Scientist: This site on an MbcA/ParS/Xre antitoxin family protein from an unclassified Bosea mixes hydrophobic side chains with charged ones. How does a binder cover the first kind without stranding the second away from water?

The target sequence is: MEKPPEERVRVSAPGLRTFLNIADRWELSSADRLALLQCDARQYGEWSTAARSNGPVVLETPVLLRISALLGVFKDAQQLYGSPQKERDWLRSTNMAAPYQGRAPIDLLRGTLDDQLAVRGEVAAIRWGGGVAPNAIDKNFTK

The starting minibinder, 73 residues long, is: DDDFFDFDDDDDDSKEGGDPIDLHLYIIVILKKSLKKELKTLDKDSEEYKKAKKQLKLVDKIKGYDNFEEILK

Co-folded model of the target and the binder:
Amino acid sequence: MEKPPEERVRVSAPGLRTFLNIADRWELSSADRLALLQCDARQYGEWSTAARSNGPVVLETPVLLRISALLGVFKDAQQLYGSPQKERDWLRSTNMAAPYQGRAPIDLLRGTLDDQLAVRGEVAAIRWGGGVAPNAIDKNFTK
Amino acid sequence: DDDFFDFDDDDDDSKEGGDPIDLHLYIIVILKKSLKKELKTLDKDSEEYKKAKKQLKLVDKIKGYDNFEEILK
Repeated sequence: MEKPPEERVRVSAPGLRTFLNIADRWELSSADRLALLQCDARQYGEWSTAARSNGPVVLETPVLLRISALLGVFKDAQQLYGSPQKERDWLRSTNMAAPYQGRAPIDLLRGTLDDQLAVRGEVAAIRWGGGVAPNAIDKNFTK
Repeated sequence: DDDFFDFDDDDDDSKEGGDPIDLHLYIIVILKKSLKKELKTLDKDSEEYKKAKKQLKLVDKIKGYDNFEEILK
């Protein structure tokens, strides 16, 4: 019996459901969702239907890495911007900061995994580095 | 396991598991574990081994699991 998907099965459905919830919250178009995951509409439809019905979903490593990157971005953006509307505004507003260089964050998220990780790093840096004292709290160390 | 990382949170249920940051890190941990397990059982000359090894290098490229504190400074 092949064992490789056992651990991947465990995270695939929860990861995808979390992505779907974020995508709904951010009001991402179908095209944006496909670009974020680098998949086609048929795959996306099959995966999302199965995930929402608690059926079997097995995602390949590249897709799971993109989901992980997006979840990291969401975690920090949620804390940084304070409401779904402000998150959506940030996502779609052109930004002159280094990774965006006049593009909107969504433009990078549609791109490569490296682009997605650049967004992840930038929001983390803003959340924790922009004027917070050097003794600032670890994420799970908050008072 | 009942959807270990259920993101459909009521505000009261965010105390353990289901936090997006936890799921993010857990995905990386699980992918690394799964790929290492595959590499131990696959024929070293097989295409499956080569694929798994390439994927493990991609997973290792993801910062934040081992260096989460660095982002926080």

Colleague: We can compare each round of binder substitutions with the running best, which changes only when a variant beats it. All structures and binding effects here are computed, not measured.

Scientist: Round one puts asparagine in place of Asp3, a loop residue with no steady contact, and tyrosine in place of Ile27, which rests on target Val11, Leu64 and Ser68 from helix 1. How well does this bind?

Colleague: Probably less well than before, so the starting design stays. No reliable pose emerges. Tyrosine may be too bulky for that patch, though its effect isn't isolated.

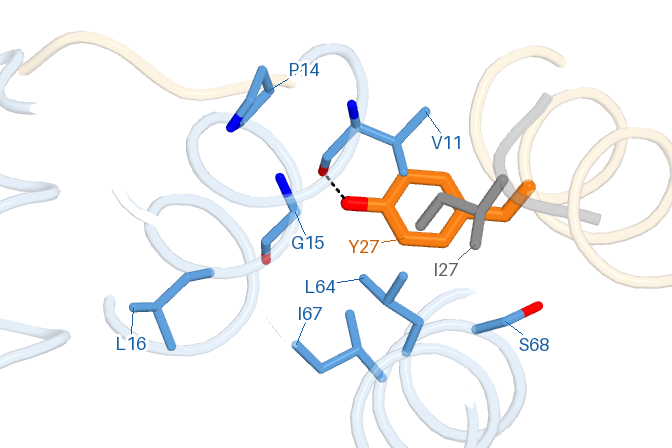
Tyrosine (orange) in place of Ile27 (gray), with target residues in blue, including Val11, Leu64 and Ser68. These views use one predicted model apiece and draw its polar contacts as dashes; some don't hold up in repeat predictions, and the text doesn't count them.

Scientist: Take isoleucine in place of Phe5, in a loop without steady contact, and phenylalanine in place of Leu72, which touches target Trp128 from helix 3. Does binding rise?

Colleague: No, predicted binding stays flat. Ile5 finds no partner, and Phe72 meets Trp128 as leucine does.

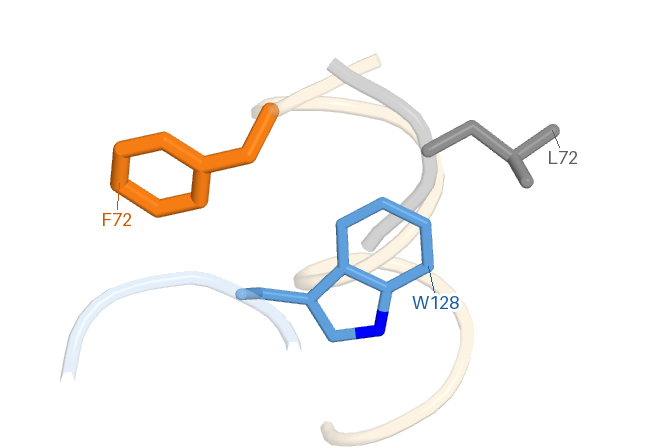
Phenylalanine in place of Leu72 beside target Trp128, with the old binder overlaid on the new pose.

Scientist: Should I worry about leucine in place of Ile71, which has no steady contact in helix 3, with serine in place of Leu72, the neighbor of target Trp128?

Colleague: No, they seem to leave predicted binding alone. The pose is uncertain, though, so contacts can't explain why.

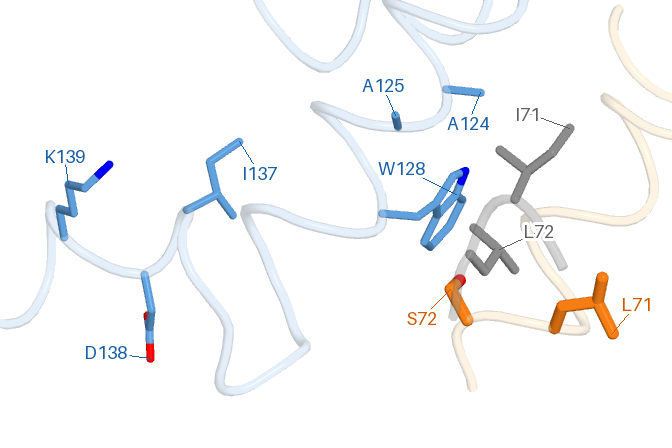
Serine in place of Leu72 and leucine in place of Ile71, near target Ala124, Ala125 and Trp128.

Scientist: Does tryptophan in place of Leu72, at that same Trp128 contact, enhance affinity over the running best?

Colleague: No, predicted affinity is comparable. Trp72 holds no steady contact, which suggests that this position contributes little.

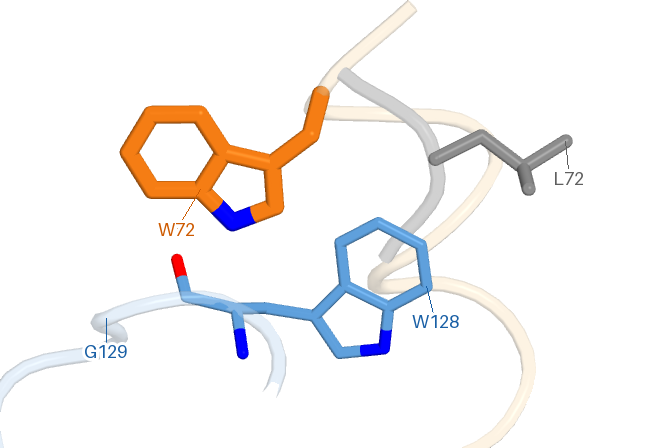
Tryptophan in place of Leu72 near target Trp128 and Gly129, with the old binder overlaid on the new pose.

Scientist: In helix 1, Leu31 lies against target Thr61, Leu64 and Leu65, while the binder's loop residue Gly64 has no steady partner. Is isoleucine in place of Leu31, with aspartate in place of Gly64, likely to hurt?

Colleague: No, the modelled interaction stays about the same. The pose shifts and Asp64 stays free, but Ile31 keeps the same partners, plausibly because it is similarly sized and hydrophobic.

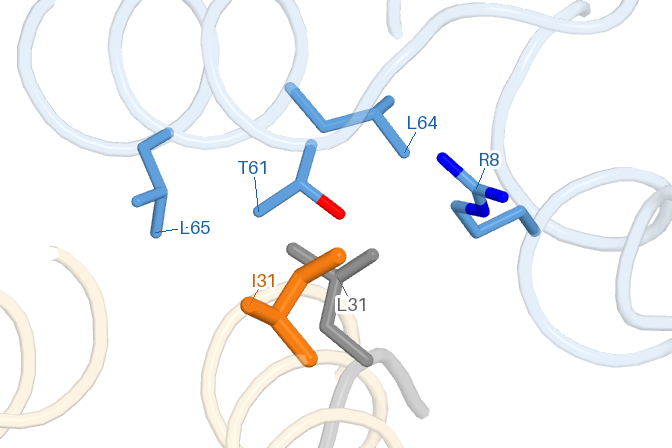
Isoleucine in place of Leu31, among target Arg8, Thr61, Leu64 and Leu65.

Scientist: Would leucine in place of Ile28, which touches target Ser68 from helix 1, bind less well than the running best?

Colleague: No, it is predicted to bind better, and it carries forward. Leu28 still touches Ser68, and binder Val59 loses its packing against target Leu65, so the contacts don't explain the gain. Leucine, branching farther from the backbone, may suit the helix better.

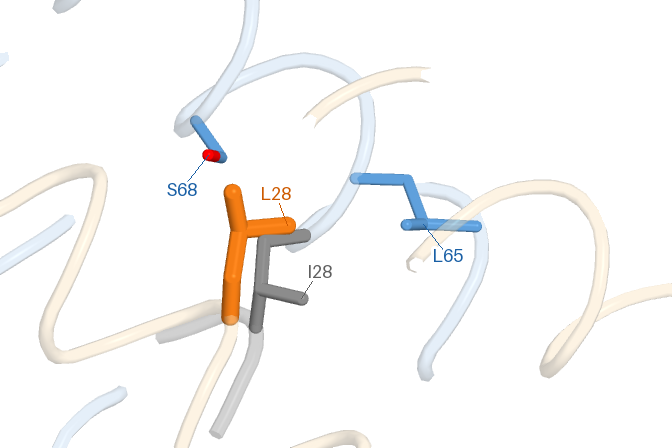
Leucine in place of Ile28, beside target Leu65 and Ser68.

Scientist: With histidine in place of Leu28, against target Ser68, and valine in place of Leu72, against target Trp128, how well does it bind?

Colleague: Far less well, by prediction, and with no dependable pose. Position 72 has been tolerant, so I suspect that polar histidine fits poorly near target Leu65, although the two changes come together.

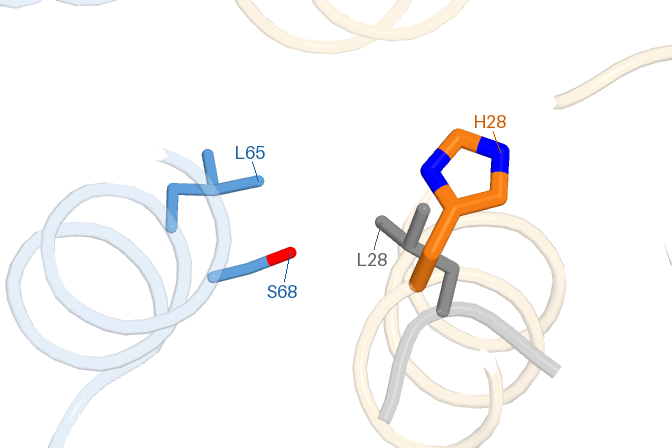
Histidine in place of Leu28, beside target Leu65 and Ser68.

Scientist: Next come methionine in place of Glu38, leucine in place of Phe68 and glutamine in place of Leu72. Glu38, in helix 1, has no steady contact. In helix 3, Phe68 touches target Ala124, Ala125 and Trp128, and Leu72 touches Trp128. Does binding rise?

Colleague: No, it stays flat in the predictions. Met38 is unengaged, Leu68 keeps only Trp128, Gln72 grazes it, and binder Asp22 leaves target Lys75. That packing appears to matter little.

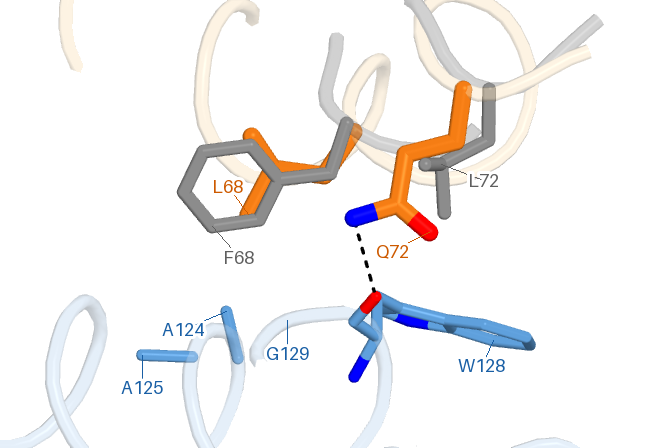
Leucine in place of Phe68 and glutamine in place of Leu72, near target Ala124, Ala125 and Trp128.

Scientist: Should I worry that lysine in place of Glu38, that unengaged helix 1 residue, might wreck binding?

Colleague: No, it is expected to enhance it, and it is kept. Lys38 has no steady contact either, though binder Leu35 now reaches target Thr61. A longer-range charge effect is possible.

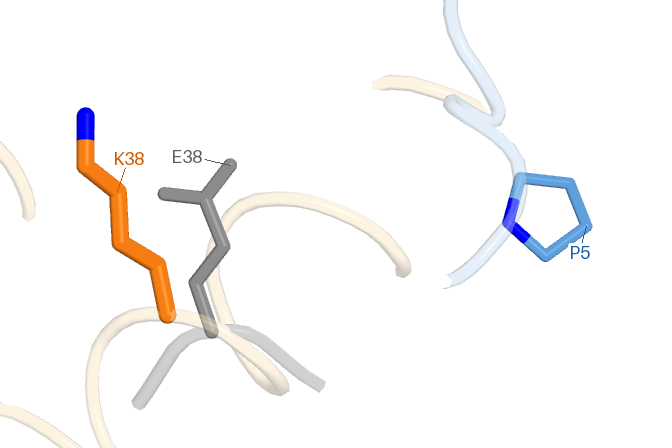
Lysine in place of Glu38, near target Pro5.

Scientist: Consider glutamate in place of Ser34, which grazes target Arg8 from helix 1, and glutamine in place of Lys73, the unengaged last residue. Is affinity enhanced?

Colleague: Yes, predicted affinity is enhanced, and both carry forward. Glu34 lies against target Pro5 and forms a salt bridge with Arg8, a plausible cause, since Gln73 stays free. Binder Phe68 gains target Ala124, while binder Ile27, Leu31 and Leu35 lose target Ser68, Arg8 and Thr61, respectively.

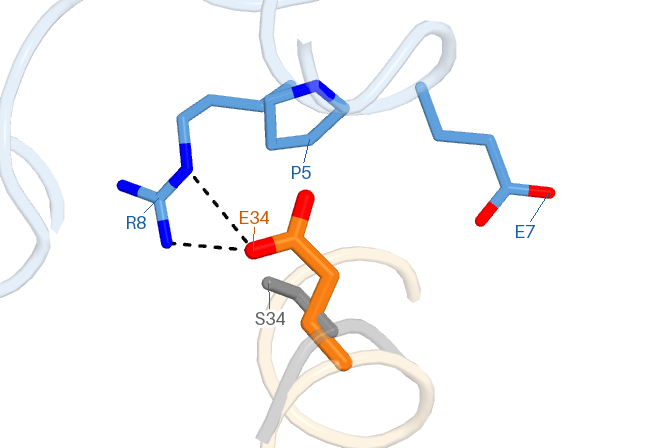
Glutamate in place of Ser34, with target Pro5, Glu7 and Arg8.

Scientist: Now take isoleucine in place of Leu28, isoleucine in place of Lys33 and serine in place of Glu69. Leu28 touches target Ser68, Lys33 in helix 1 brushes target Glu7, and Glu69 in helix 3 brushes target Trp128. Is that likely to hurt?

Colleague: Yes, it is predicted to hurt. Ile28 keeps Ser68 and Ser69 settles on Trp128, but Ile33 has no partner. The pose shifts, so binder Glu34 loses packing with target Arg8, and binder Leu58 and Ile62 with target Leu65. Undoing the favorable Leu28 probably contributes.

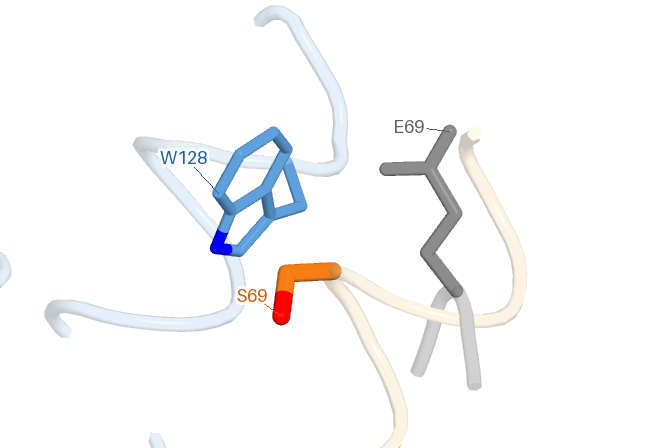
Serine in place of Glu69, beside target Trp128.

Scientist: What about glutamine in place of Ile30, tyrosine in place of Glu34 and phenylalanine in place of Ile62? In helix 1, Ile30 touches target Glu7 and Val11, and Glu34 holds target Pro5 and Arg8. The loop residue Ile62 touches target Leu65 and Leu117. Would this bind less well?

Colleague: No, it is expected to bind better, and all three are kept. Gln30 adds a hydrogen bond to target Arg10. Tyr34 gives up the salt bridge but lies across Pro5, Glu7 and Arg8, while Phe62 extends its reach to target Ala69 and Arg120. Binder Lys37 also pairs with Glu7, and Ile27 regains target Ser68. The rings may cover more surface, but no single substitution can take the credit.

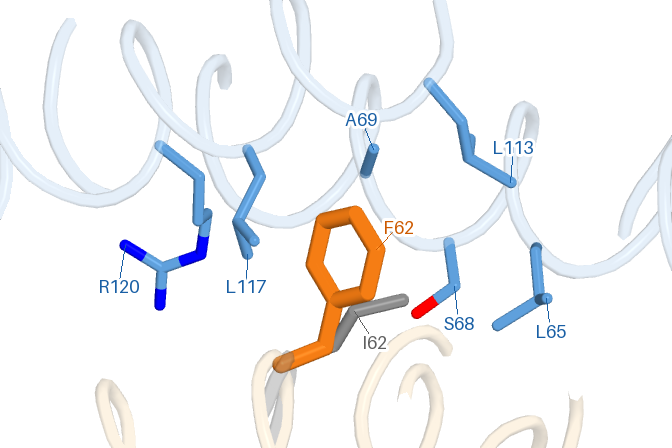
Phenylalanine in place of Ile62, with target Leu65, Ala69, Leu117 and Arg120.

Scientist: His24, in helix 1, makes a backbone hydrogen bond to target Ser68 and touches target Leu71, Gly72 and Lys75. Val59, in helix 2, grazes target Leu65. After valine in place of His24 and leucine in place of Val59, how well does it bind?

Colleague: Probably far less well, and no trustworthy pose is computed. Valine may suit the charged surroundings poorly, or Leu59 may crowd the interface.

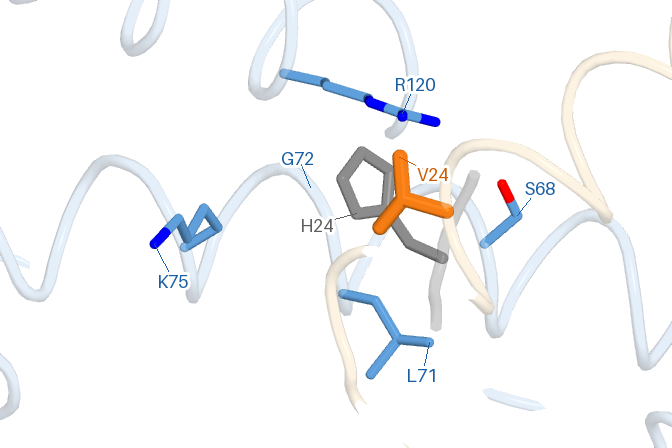
Valine in place of His24, near target Ser68, Lys75 and Arg120.

Scientist: Does binding rise with alanine in place of Gln30, which touches target Glu7 and Val11 and hydrogen-bonds to Arg10?

Colleague: No, computed binding stays flat, so Gln30 remains. Alanine keeps the packing without the hydrogen bond, implying that the bond adds little.

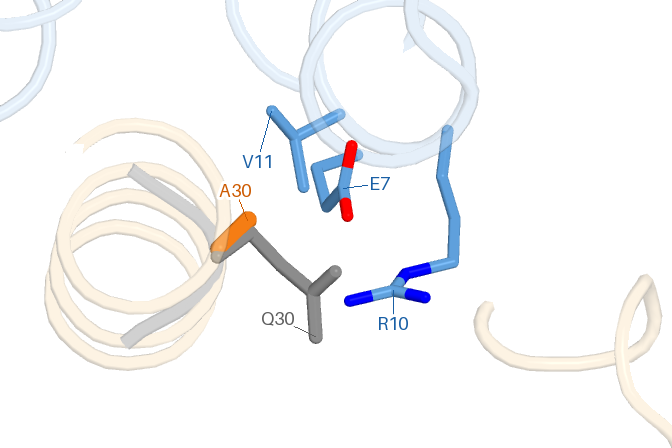
Alanine in place of Gln30, with target Glu7, Arg10 and Val11.

Scientist: Should I worry about threonine in place of His24, aspartate in place of Tyr26 and proline in place of Phe68? His24 holds target Ser68 and its neighbors, Tyr26 in helix 1 touches target Arg10 and Val11, and Phe68 touches target Ala124 and Trp128.

Colleague: No, predicted binding seems unchanged. Thr24 keeps only packing with Ser68, Asp26 forms a salt bridge with Arg10, and Pro68 touches Trp128. As the pose shifts, binder Pro20 gains target Leu71 and Phe74, while binder Glu69 loses its salt bridge to target Lys75. Gains and losses may cancel.

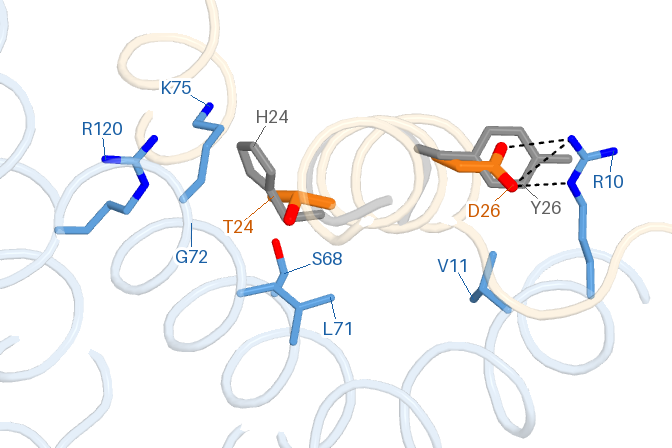
Threonine in place of His24 and aspartate in place of Tyr26, with target Arg10, Val11, Ser68 and Lys75.

Scientist: Does glutamine in place of Tyr26, at target Arg10 and Val11, with alanine in place of Phe68, at target Ala124 and Trp128, enhance affinity?

Colleague: No, modelled affinity is comparable. Gln26 only skims Val11, Ala68 loses contact, and binder Leu23 gains target Gly15. Neither ring seems essential.

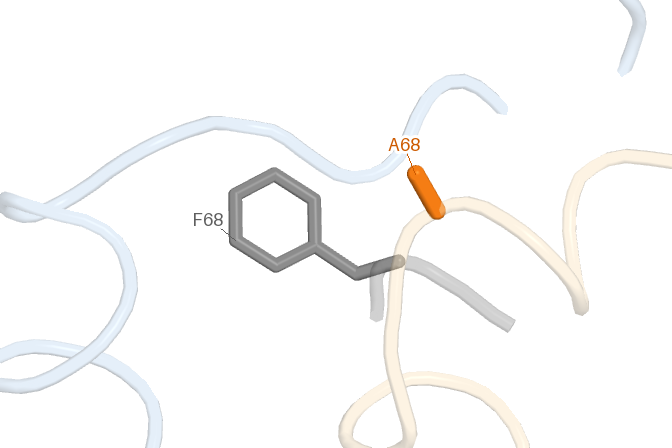
Alanine in place of Phe68, with the old binder overlaid on the new pose and no target residue near enough to draw.

Scientist: Is aspartate in place of His24, with alanine in place of Gln30, likely to hurt? His24 meets target Ser68, Leu71, Gly72 and Lys75, and Gln30 meets target Glu7, Arg10 and Val11.

Colleague: No, it is predicted to help, and both carry forward. Asp24 keeps the backbone bond to Ser68 and forms salt bridges with target Lys75 and Arg120, while Ala30 keeps Glu7 and Val11. The pose shifts, pairing binder Lys61 with target Asp114 and releasing binder Tyr65. Since Ala30 alone is neutral, the gain probably comes from placing a negative charge between positive ones.

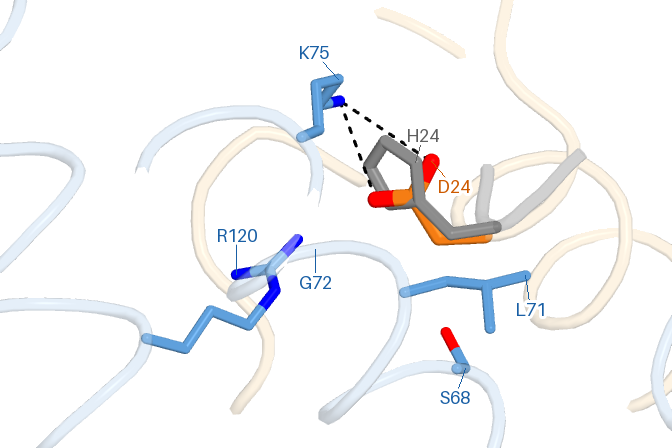
Aspartate in place of His24, with target Ser68, Lys75 and Arg120.

Scientist: Would methionine in place of Tyr65 and valine in place of Asp66, both in helix 3 without steady contacts, bind less well than the running best?

Colleague: Yes, less well by prediction. Met65 meets target Arg120 and Val66 grazes it, but the pose shifts, breaking Lys61's salt bridge and bringing binder Glu69 near target Asp76. Those charge penalties may outweigh the new packing.

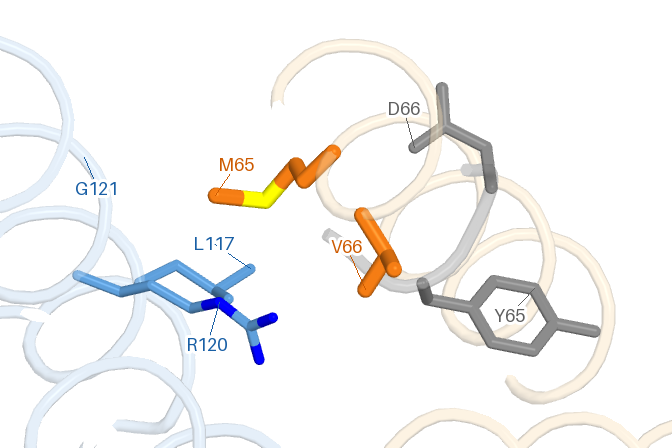
Methionine in place of Tyr65 and valine in place of Asp66 near target Leu117, Arg120 and Gly121, with the old binder overlaid on the new pose.

Scientist: Which design comes out best overall?

Colleague: The one carrying Asp24, Leu28, Ala30, Tyr34, Lys38, Phe62 and Gln73. It is predicted to bind far better than the start, with a confidently modelled interface.

Its sequence is: DDDFFDFDDDDDDSKEGGDPIDLDLYILVALKKYLKKKLKTLDKDSEEYKKAKKQLKLVDKFKGYDNFEEILQ

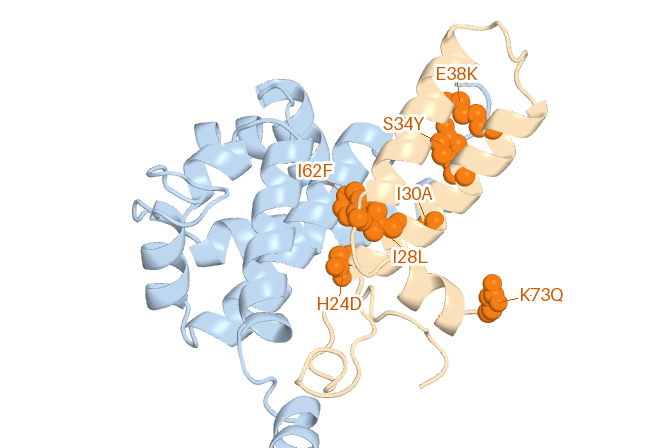
The final complex, with the target pale blue, the binder pale orange and side chains that differ from the start as orange spheres.

Scientist: So what does this target want from a binder?

Colleague: The predictions favor an aliphatic face on helix 1, with Leu23, Ile27, Leu28 and Leu31 covering the patch around target Val11, Leu64, Leu65, Ser68 and Leu71. Binder Leu58 and Phe62 extend it toward target Leu113 and Leu117, and Tyr34 covers target Pro5 and Arg8, though the support for both rings comes from a combined change.

Around that core they favor complementary charges, most clearly Asp24 between target Lys75 and Arg120. Binder Asp22, Lys37 and Lys61 pair with target Lys75, Glu7 and Asp114, and lysine beats glutamate at binder position 38. Alanine suffices at 30, while 26, 68 and 72 tolerate variety. They disfavor the variants with tyrosine at 27, histidine or isoleucine at 28, valine at 24 with leucine at 59, or methionine at 65 with valine at 66, although only the comparison of isoleucine with leucine at 28 stands alone.